Substitutions in an antibody Fv against an SCP2 domain-containing protein

Target, SCP2 domain-containing protein: MGLNKSKDIKEMRKFDVDLEFGQQWEKHIDEMFSGAKTCEIKTERDKWASTGNICIEIESYGKPSGLTSTEAELWVHNLVKDGELCCSLVFNTDKLRAVMEDMKPYTVMGGDHKASKMHLVNIQKLLKQVGS

Starting Fv, with VH and VL each numbered sequentially: VH: EVQLVESGGGLVQPGGSLRLSCAASGFTISDYFIHWVRQAPGKGLEWVGAIDPDAKLYNYADSVKGRFTISADTSKNTAYLQMNSLRAEDTAVYYCARDLSQEVPGYFGYWGQGTLVTVSS VL: DIQMTQSPSSLSASVGDRVTITCRASQVIDDYLAWYQQKPGKAPKLLIYAADTLQSGVPSRFSGSGSGTDFTLTISSLQPEDFATYYCQQYKYLGGTFGQGTKVEIK

Predicted structure:
């Protein structure tokens, strides 16, 4: 299955490259757990390294999505910089959802179609809250 | 040496449109949220909206949603506020502002000097 | 929707006086509170953030305190350049809400 399919995808049109990039890291995490847990896997690129913040989607087109609607047991947030995976943040989804309700982080709109509502949350503050 | 300079204010009729500019120097606007804050004559401060041009993140105050649009031209290091369907209550000095730091958005370490928009018959 | 209520709306004071301005949030905002000074015809200037942290270049006679919902700005000994309008602002929640302002006038 593996890398041969990934290589074939890279010969596709330019607009498919960013999609394939995210998918390779998401597949790596899924294989690490051997499918023992269901995962919602997200990839954050570059900006987190200077801001210390990540975006967690909660609505799309005015309807629950992302963290709000996921049935996955784990939420995995890959932090990528300069094309390389720097680390993965792994959360219990129910705990992360509860922490977001407590913190009520700044809400922004964005996403590929500018229709996603997301929490902009500081990584250090999030980890401190979850670890307490 | 961080500077923000607003321009484009003036007199406009109700229902009209106006575009404000915020020229930035001393930093790259794609690295920060750029905010618009307004102040009606003799009144307090009201946040209008913000954009992070690089991350393509944005938000607006309820009072302006659907009428105002914030954009940026990173090649000119300039943000814009497009104001449509203007009302008398939109009369204000409009400031652009930048967060103090990249890490914690929402409070403003740097402000322009403002540009006056008057909406009157 | 969060509301910020400042007290008083205005005050008269003399040079050398201790001045206290309060700000109350309608919901818990922890320490996500900033104070600004604004002189007529000028843009606001950040004085304090995180409720009690003094911005670089701001004189030490300014101090902030409080957490949760109740906050205070104190000027320990008022100077001629401190006659201005002061605003609090919460920045925990969307958009950041300002108080209505407190005008500090010369007596």
């Amino acid at each position: 299955m593996g890398l041969n399919k990934s290589k074939d995808i890279k010969e596709m049109r330019k607009f498919d490259v960013d999609l394939e990039f995210g998918q390779q890291w998401e597949k790596h995490i899924d294989e690490m757990f051997s499918g023992a847990k269901t995962c919602e896997i997200k990839t954050e690129r570059d900006k987190w390294a200077s801001t210390g913040n990540i975006c967690i989607e909660i609505e799309s087109y005015g309807k629950p999505s992302g963290l709000t609607s996921t049935e996955a047991e784990l939420w995995v947030h890959n932090l990528v910089k300069d094309g390389e995976l720097c680390c993965s943040l792994v959360f219990n989804t129910d705990k992360l959802r509860a922490v977001m309700e407590d913190m009520k982080p700044y809400t922004v709109m964005g996403g590929d179609h500018k229709a996603s509502k997301m929490h902009l949350v500081n990584i250090q503050k999030l980890l401190k809250q979850v670890g307490s | 040496e961080v500077q923000l300079v607003e321009s484009g204010g003036g007199l406009v009729q109700p229902g009209g449109s106006l575009r404000l500019s915020c020229a930035a120097s001393g930093f790259t606007i794609s690295d920060y949220f750029i905010h618009w804050v307004r102040q009606a004559p003799g009144k307090g401060l009201e946040w209008v909206g913000a954009i992070d041009p690089d991350a393509k993140l944005y938000n607006y105050a309820d009072s302006v949603k659907g009428r105002f649009t914030i954009s940026a031209d990173t090649s000119k290091n300039t943000a814009y506020l497009q104001m449509n369907s203007l009302r008398a209550e939109d009369t204000a000095v409009y400031y652009c502002a930048r967060d103090l730091s990249q890490e914690v958005p929402g409070y403003f370490g740097y402000w322009g000097q403002g540009t006056l928009v008057t909406v009157s018959s | 929707d969060i509301q910020m209520t400042q007290s008083p709306s205005s005050l008269s004071a003399s040079v050398g006086d201790r001045v206290t301005i309060t700000c109350r949030a309608s919901q818990v905002i922890d320490d996500y509170l900033a104070w600004y000074q604004q002189k007529p015809g000028k843009a606001p200037k950040l004085l304090i953030y995180a409720a009690d942290t003094l911005q670089s270049g701001v004189p030490s006679r300014f101090s902030g305190s409080g957490s949760g919902t109740d906050f205070t700005l104190t000027i320990s000994s008022l100077q001629p350049e401190d006659f201005a309008t002061y605003y609090c602002q919460q920045y925990k929640y969307l958009g950041g809400t300002f108080g209505q302002g407190t005008k500090v006038e010369i007596k």

All structures and binding changes described here were predicted by computation, not measured.

1. The first candidate carried VH F33Y + VL Y32F + VL L94I. Originally, VH F33 rested against target V108 and L120, VL Y32 hydrogen-bonded to target K125, and VL L94 lay on target T107. The candidate underperformed the starting design in silico by a wide margin and was dropped. It could not be reliably placed on the target. Removing the hydroxyl that bonded K125, or adding one beside nonpolar residues, may have contributed.

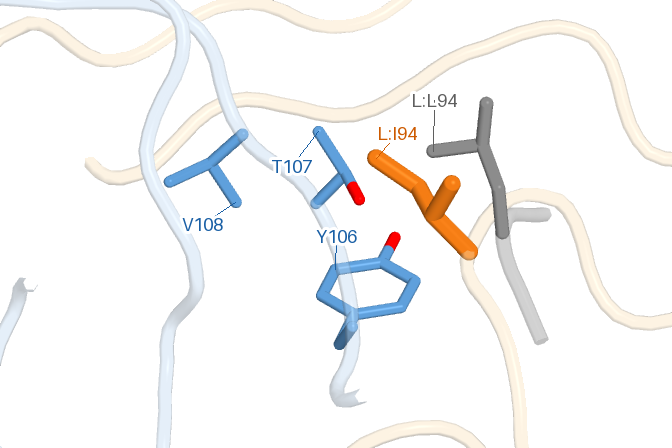
VL L94I overlaid on the earlier pose, with the old side chain gray, the new one orange, and target Y106, T107 and V108 blue. Only one of the repeated predictions is pictured each time, with dashes for its possible hydrogen bonds; only those that persist from model to model count as bonds in the text.

2. VH L57M + VH N59K + VL G95T replaced a leucine seated on target C55 and V108, an asparagine hydrogen-bonded to the target T107 backbone, and a glycine grazing target Y106. This candidate came out far behind the current lead, still the starting design, in the prediction. Its binding mode was unresolved. Longer or bulkier side chains may have fitted poorly, but their effects could not be separated.

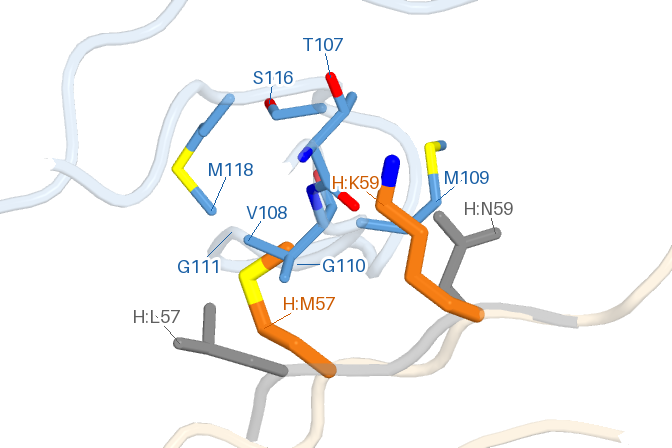
VH L57M + VH N59K overlaid on the earlier pose, near target T107, V108 and M109.

3. In VH D52P + VH L57Y + VL K92M, the original aspartate formed a salt bridge with target K47, the leucine contacted target C55 and V108, and the lysine skimmed target M103 through Y106. The combination strongly underperformed in silico and was set aside. No dependable complex emerged. Proline cannot pair with a positive charge, and tyrosine may have been too large for the leucine's site.

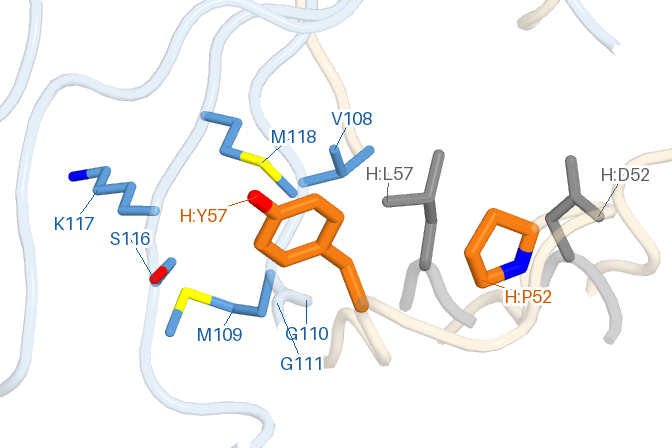
VH L57Y + VH D52P superposed on the earlier pose, with target V108, M109 and M118.

4. The single substitution VH Q102E changed a CDR-H3 glutamine that lay against target T51. It came out behind in the prediction and was not kept. The glutamate's contacts were uncertain. Because the two side chains are similar in shape, the likely cost was the added negative charge or the loss of the amide.

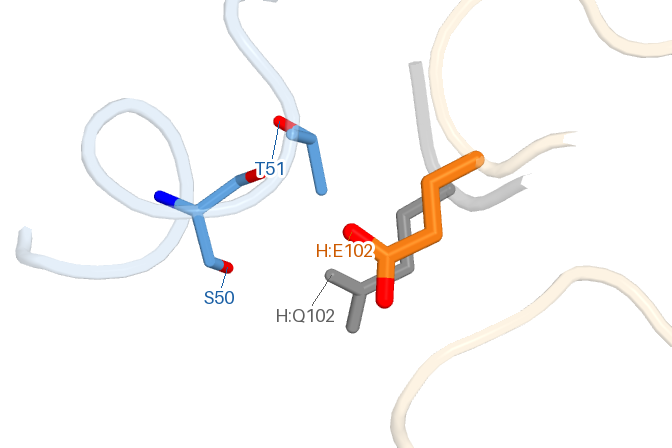
VH Q102E beside target S50 and T51.

5. VH Y58F altered a tyrosine that paired backbone to backbone with target M109, leaned on target M109 and K114, and hydrogen-bonded to the K114 backbone. The candidate finished about level in silico, and the current lead stood. Phenylalanine preserved the backbone pairing and packing but lost the bond to K114, suggesting that the hydroxyl contributed little.

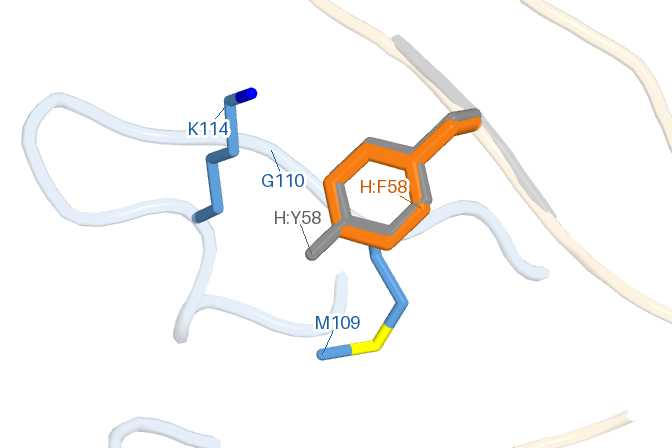
VH Y58F with target M109, G110 and K114.

6. VH D52Y + VH L57D exchanged the aspartate paired with target K47 and the leucine covering target C55 and V108. The prediction put this candidate far behind, and it was discarded. Its position on the target was ill defined. Giving up a salt bridge and pressing a carboxylate against a nonpolar patch were both plausible penalties.

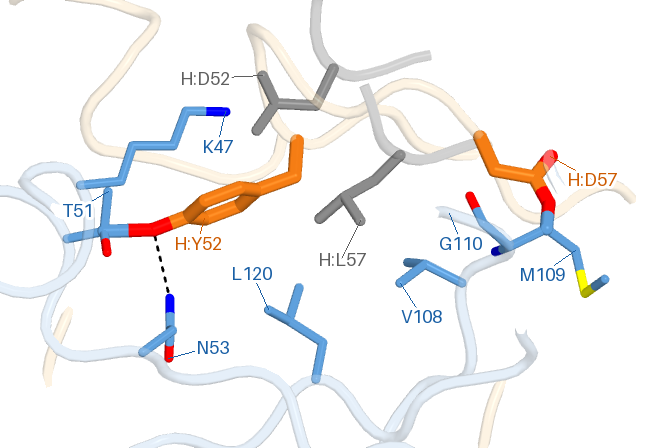
VH L57D + VH D52Y near target K47, V108 and L120.

7. VH F33P + VH Y58F changed the ring resting on target V108 and L120 and the tyrosine alongside target M109 and K114. The pair underperformed heavily in silico, leaving the current lead in place. New contacts could not be assigned. Since VH Y58F alone had been neutral, the proline was the likelier cause, perhaps by removing aromatic packing or distorting the backbone.

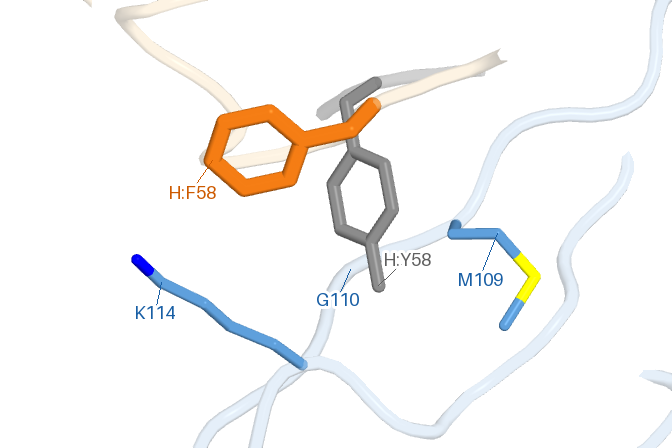
VH Y58F overlaid on the earlier pose, beside target M109, G110 and K114.

8. The next candidate combined VH D52E + VH A55L + VH Y58F. The aspartate had paired with target K47, the alanine had only brushed that lysine, and the tyrosine had engaged target M109 and K114. It outperformed the starting design in silico and became the current lead. VH E52 retained the salt bridge, VH L55 packed against K47, and VH F58 behaved as in candidate 5. The gain probably arose around K47, from leucine covering its aliphatic stem, glutamate's longer reach, or both.

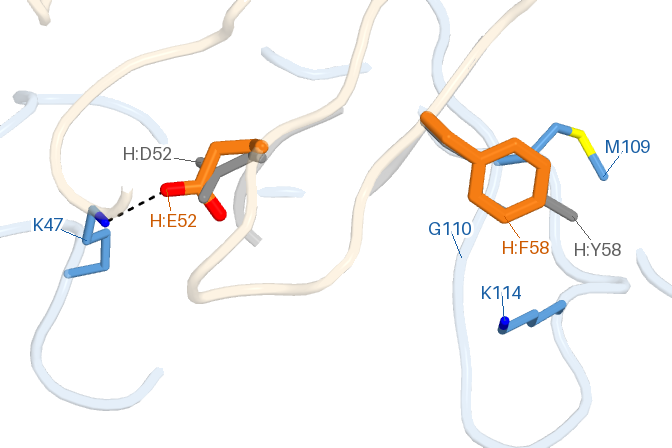
VH Y58F + VH D52E with target K47, M109 and K114.

9. VH F58E replaced the ring lying against target M109 and K114, at the position whose backbone paired with M109. It came out far behind the current lead in the prediction, so phenylalanine stayed. No trustworthy arrangement was obtained. A carboxylate was presumably a poor match for methionine and the hydrocarbon part of lysine, despite the latter's positive charge.

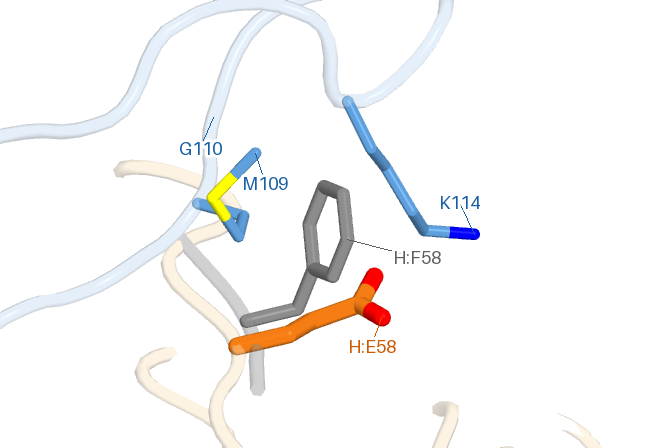
VH F58E next to target M109, G110 and K114.

10. In CDR-L3, VL L94P + VL G96L changed a leucine that now contacted target Y106 and T107 and a glycine with no consistent target partner. The candidate outperformed the current lead in silico by a large margin and replaced it. VL P94 maintained both contacts, while VL L96 just reached Y106. So small a contact change hardly explained the gain. Adding proline and removing glycine may have stiffened the loop in a suitable shape, though neither was tested alone.

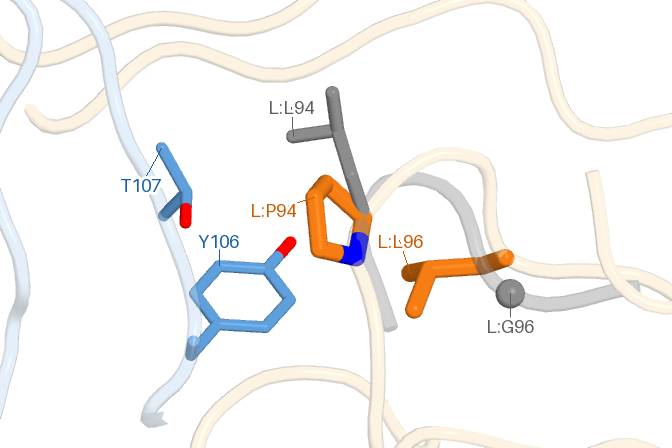
VL L94P + VL G96L near target Y106 and T107, with the old binder overlaid on the new pose.

11. VH E103S shortened a residue that lay on target T51 and hydrogen-bonded through its backbone to target N53. The prediction was essentially unchanged, and glutamate was retained. Serine kept the backbone bond but gave up the T51 contact, which suggested that this position worked mainly through its main chain.

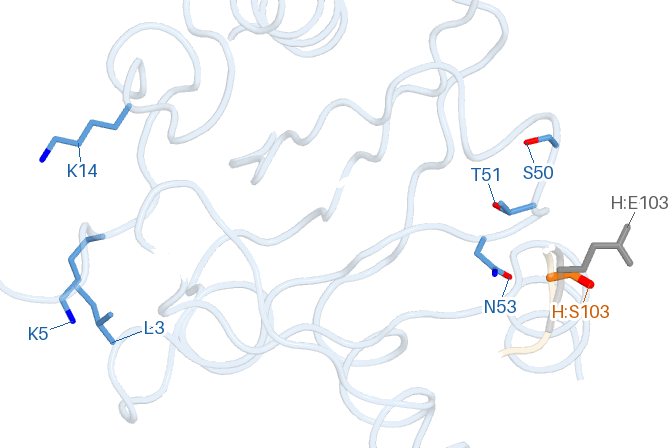
VH E103S with target S50, T51 and N53.

12. VH Y107Q exchanged a CDR-H3 tyrosine that made no persistent contact with the target. This candidate came out ahead in the prediction and became the current lead. The glutamine likewise lacked a steady partner, but VL K92 gained packing against target K104 and a hydrogen bond to its backbone. The benefit therefore appeared indirect, possibly through a shift in how the VH and VL loops sat together.

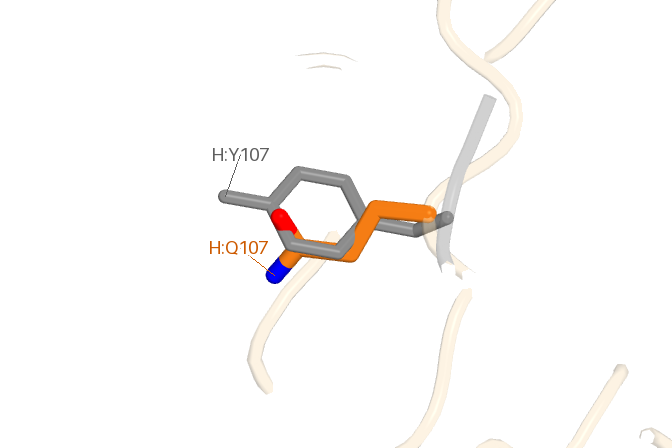
VH Y107Q, with no target residue near enough to be drawn.

13. VH L57I + VH F58Y + VL P94T altered the leucine on target C55 and V108, the phenylalanine now spanning target M109, G110 and K114, and the proline on target Y106 and T107. The set underperformed markedly in silico and was rejected. Its interface could not be modelled reliably. Tyrosine and phenylalanine had earlier been interchangeable at VH 58, so suspicion fell on isoleucine's different branching or the loss of proline's rigidity.

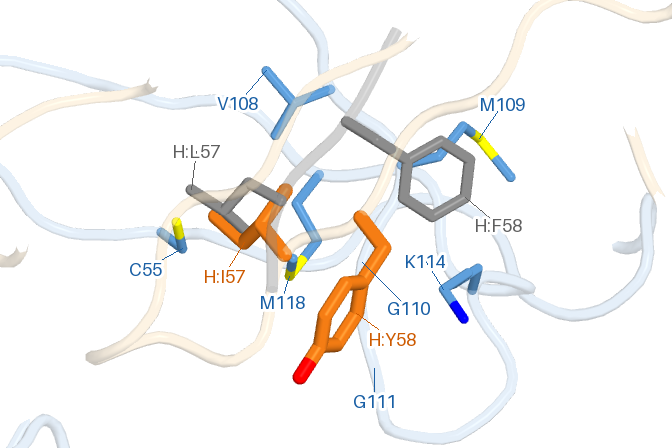
VH L57I + VH F58Y beside target C55, V108, M109 and K114.

14. VH E52Y + VH L57V + VL L96F replaced the glutamate paired with target K47, the leucine over target C55 and V108, and the leucine that by now rested on target Y106. It came out far behind in the prediction and was not carried forward. No clear docking geometry resulted. The missing charge pair, valine's shorter reach and crowding near Y106 could each have contributed.

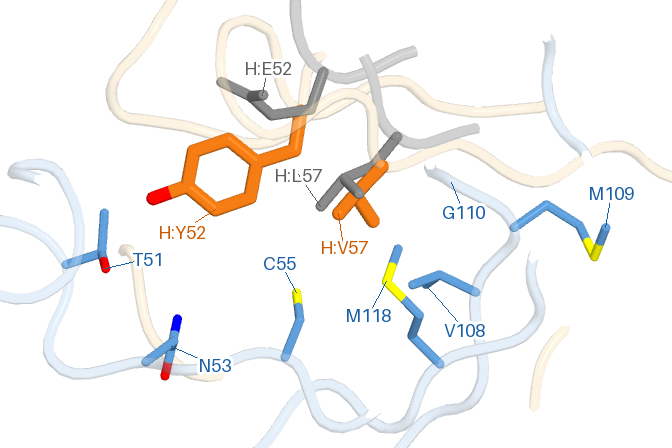
VH L57V + VH E52Y near target N53, C55 and V108.

15. VH F58Q + VL L96Y changed the ring against target M109, G110 and K114 and the leucine against target Y106. This candidate greatly underperformed the current lead in silico and was not adopted. Its contacts remained undetermined. As in candidate 9, replacing the ring with a flexible polar side chain probably cost packing, although the bulkier VL Y96 may also have interfered.

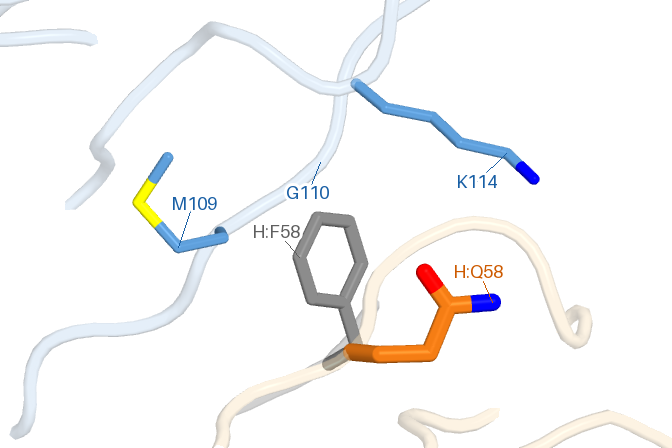
VH F58Q superposed on the earlier pose, with target M109, G110 and K114.

The best design overall was candidate 12, carrying VH D52E + VH A55L + VH Y58F + VH Y107Q + VL L94P + VL G96L. It came out far ahead of the starting design in the prediction, with a confidently modelled interface.

Final Fv: VH: EVQLVESGGGLVQPGGSLRLSCAASGFTISDYFIHWVRQAPGKGLEWVGAIEPDLKLFNYADSVKGRFTISADTSKNTAYLQMNSLRAEDTAVYYCARDLSQEVPGQFGYWGQGTLVTVSS VL: DIQMTQSPSSLSASVGDRVTITCRASQVIDDYLAWYQQKPGKAPKLLIYAADTLQSGVPSRFSGSGSGTDFTLTISSLQPEDFATYYCQQYKYPGLTFGQGTKVEIK

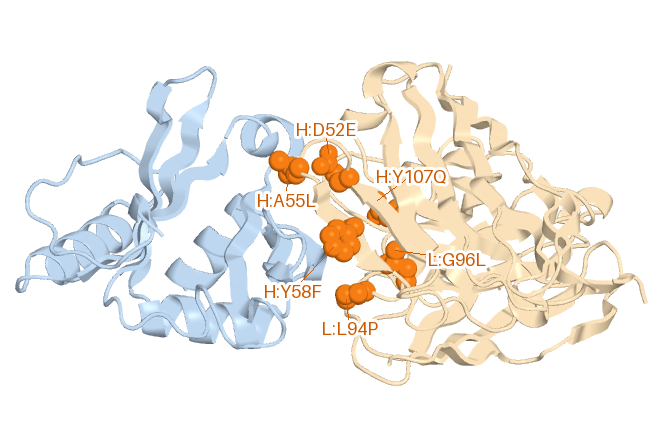
The whole final complex, with the target pale blue, the binder pale orange, and side chains that differ from the start as orange spheres.

Against this target, the predictions favored surrounding target K47 with acidic side chains at VH 52 and 54, a leucine at VH 55 and a backbone hydrogen bond from VH S30. Nonpolar VH F33 and L57 covered the patch formed by target C55, V108 and L120. VH 58 called for an aromatic ring against target M109 and K114, while VH N59 bonded to the target T107 backbone.

VL P94 and L96 were favored as a pair, joining VH P105 around target Y106. VL Y32 and K92 supplied hydrogen bonds to target K125 and the target M103 and K104 backbone, respectively. Glutamine was preferred over glutamate at VH 102 and over tyrosine at VH 107, whereas VH 103 tolerated serine.

The predictions most directly disfavored glutamate at VH 58 or 102. Every candidate that removed the acid at VH 52 or replaced VH F33 or L57 also fell far behind, although always alongside other substitutions, so those features appeared safest to preserve.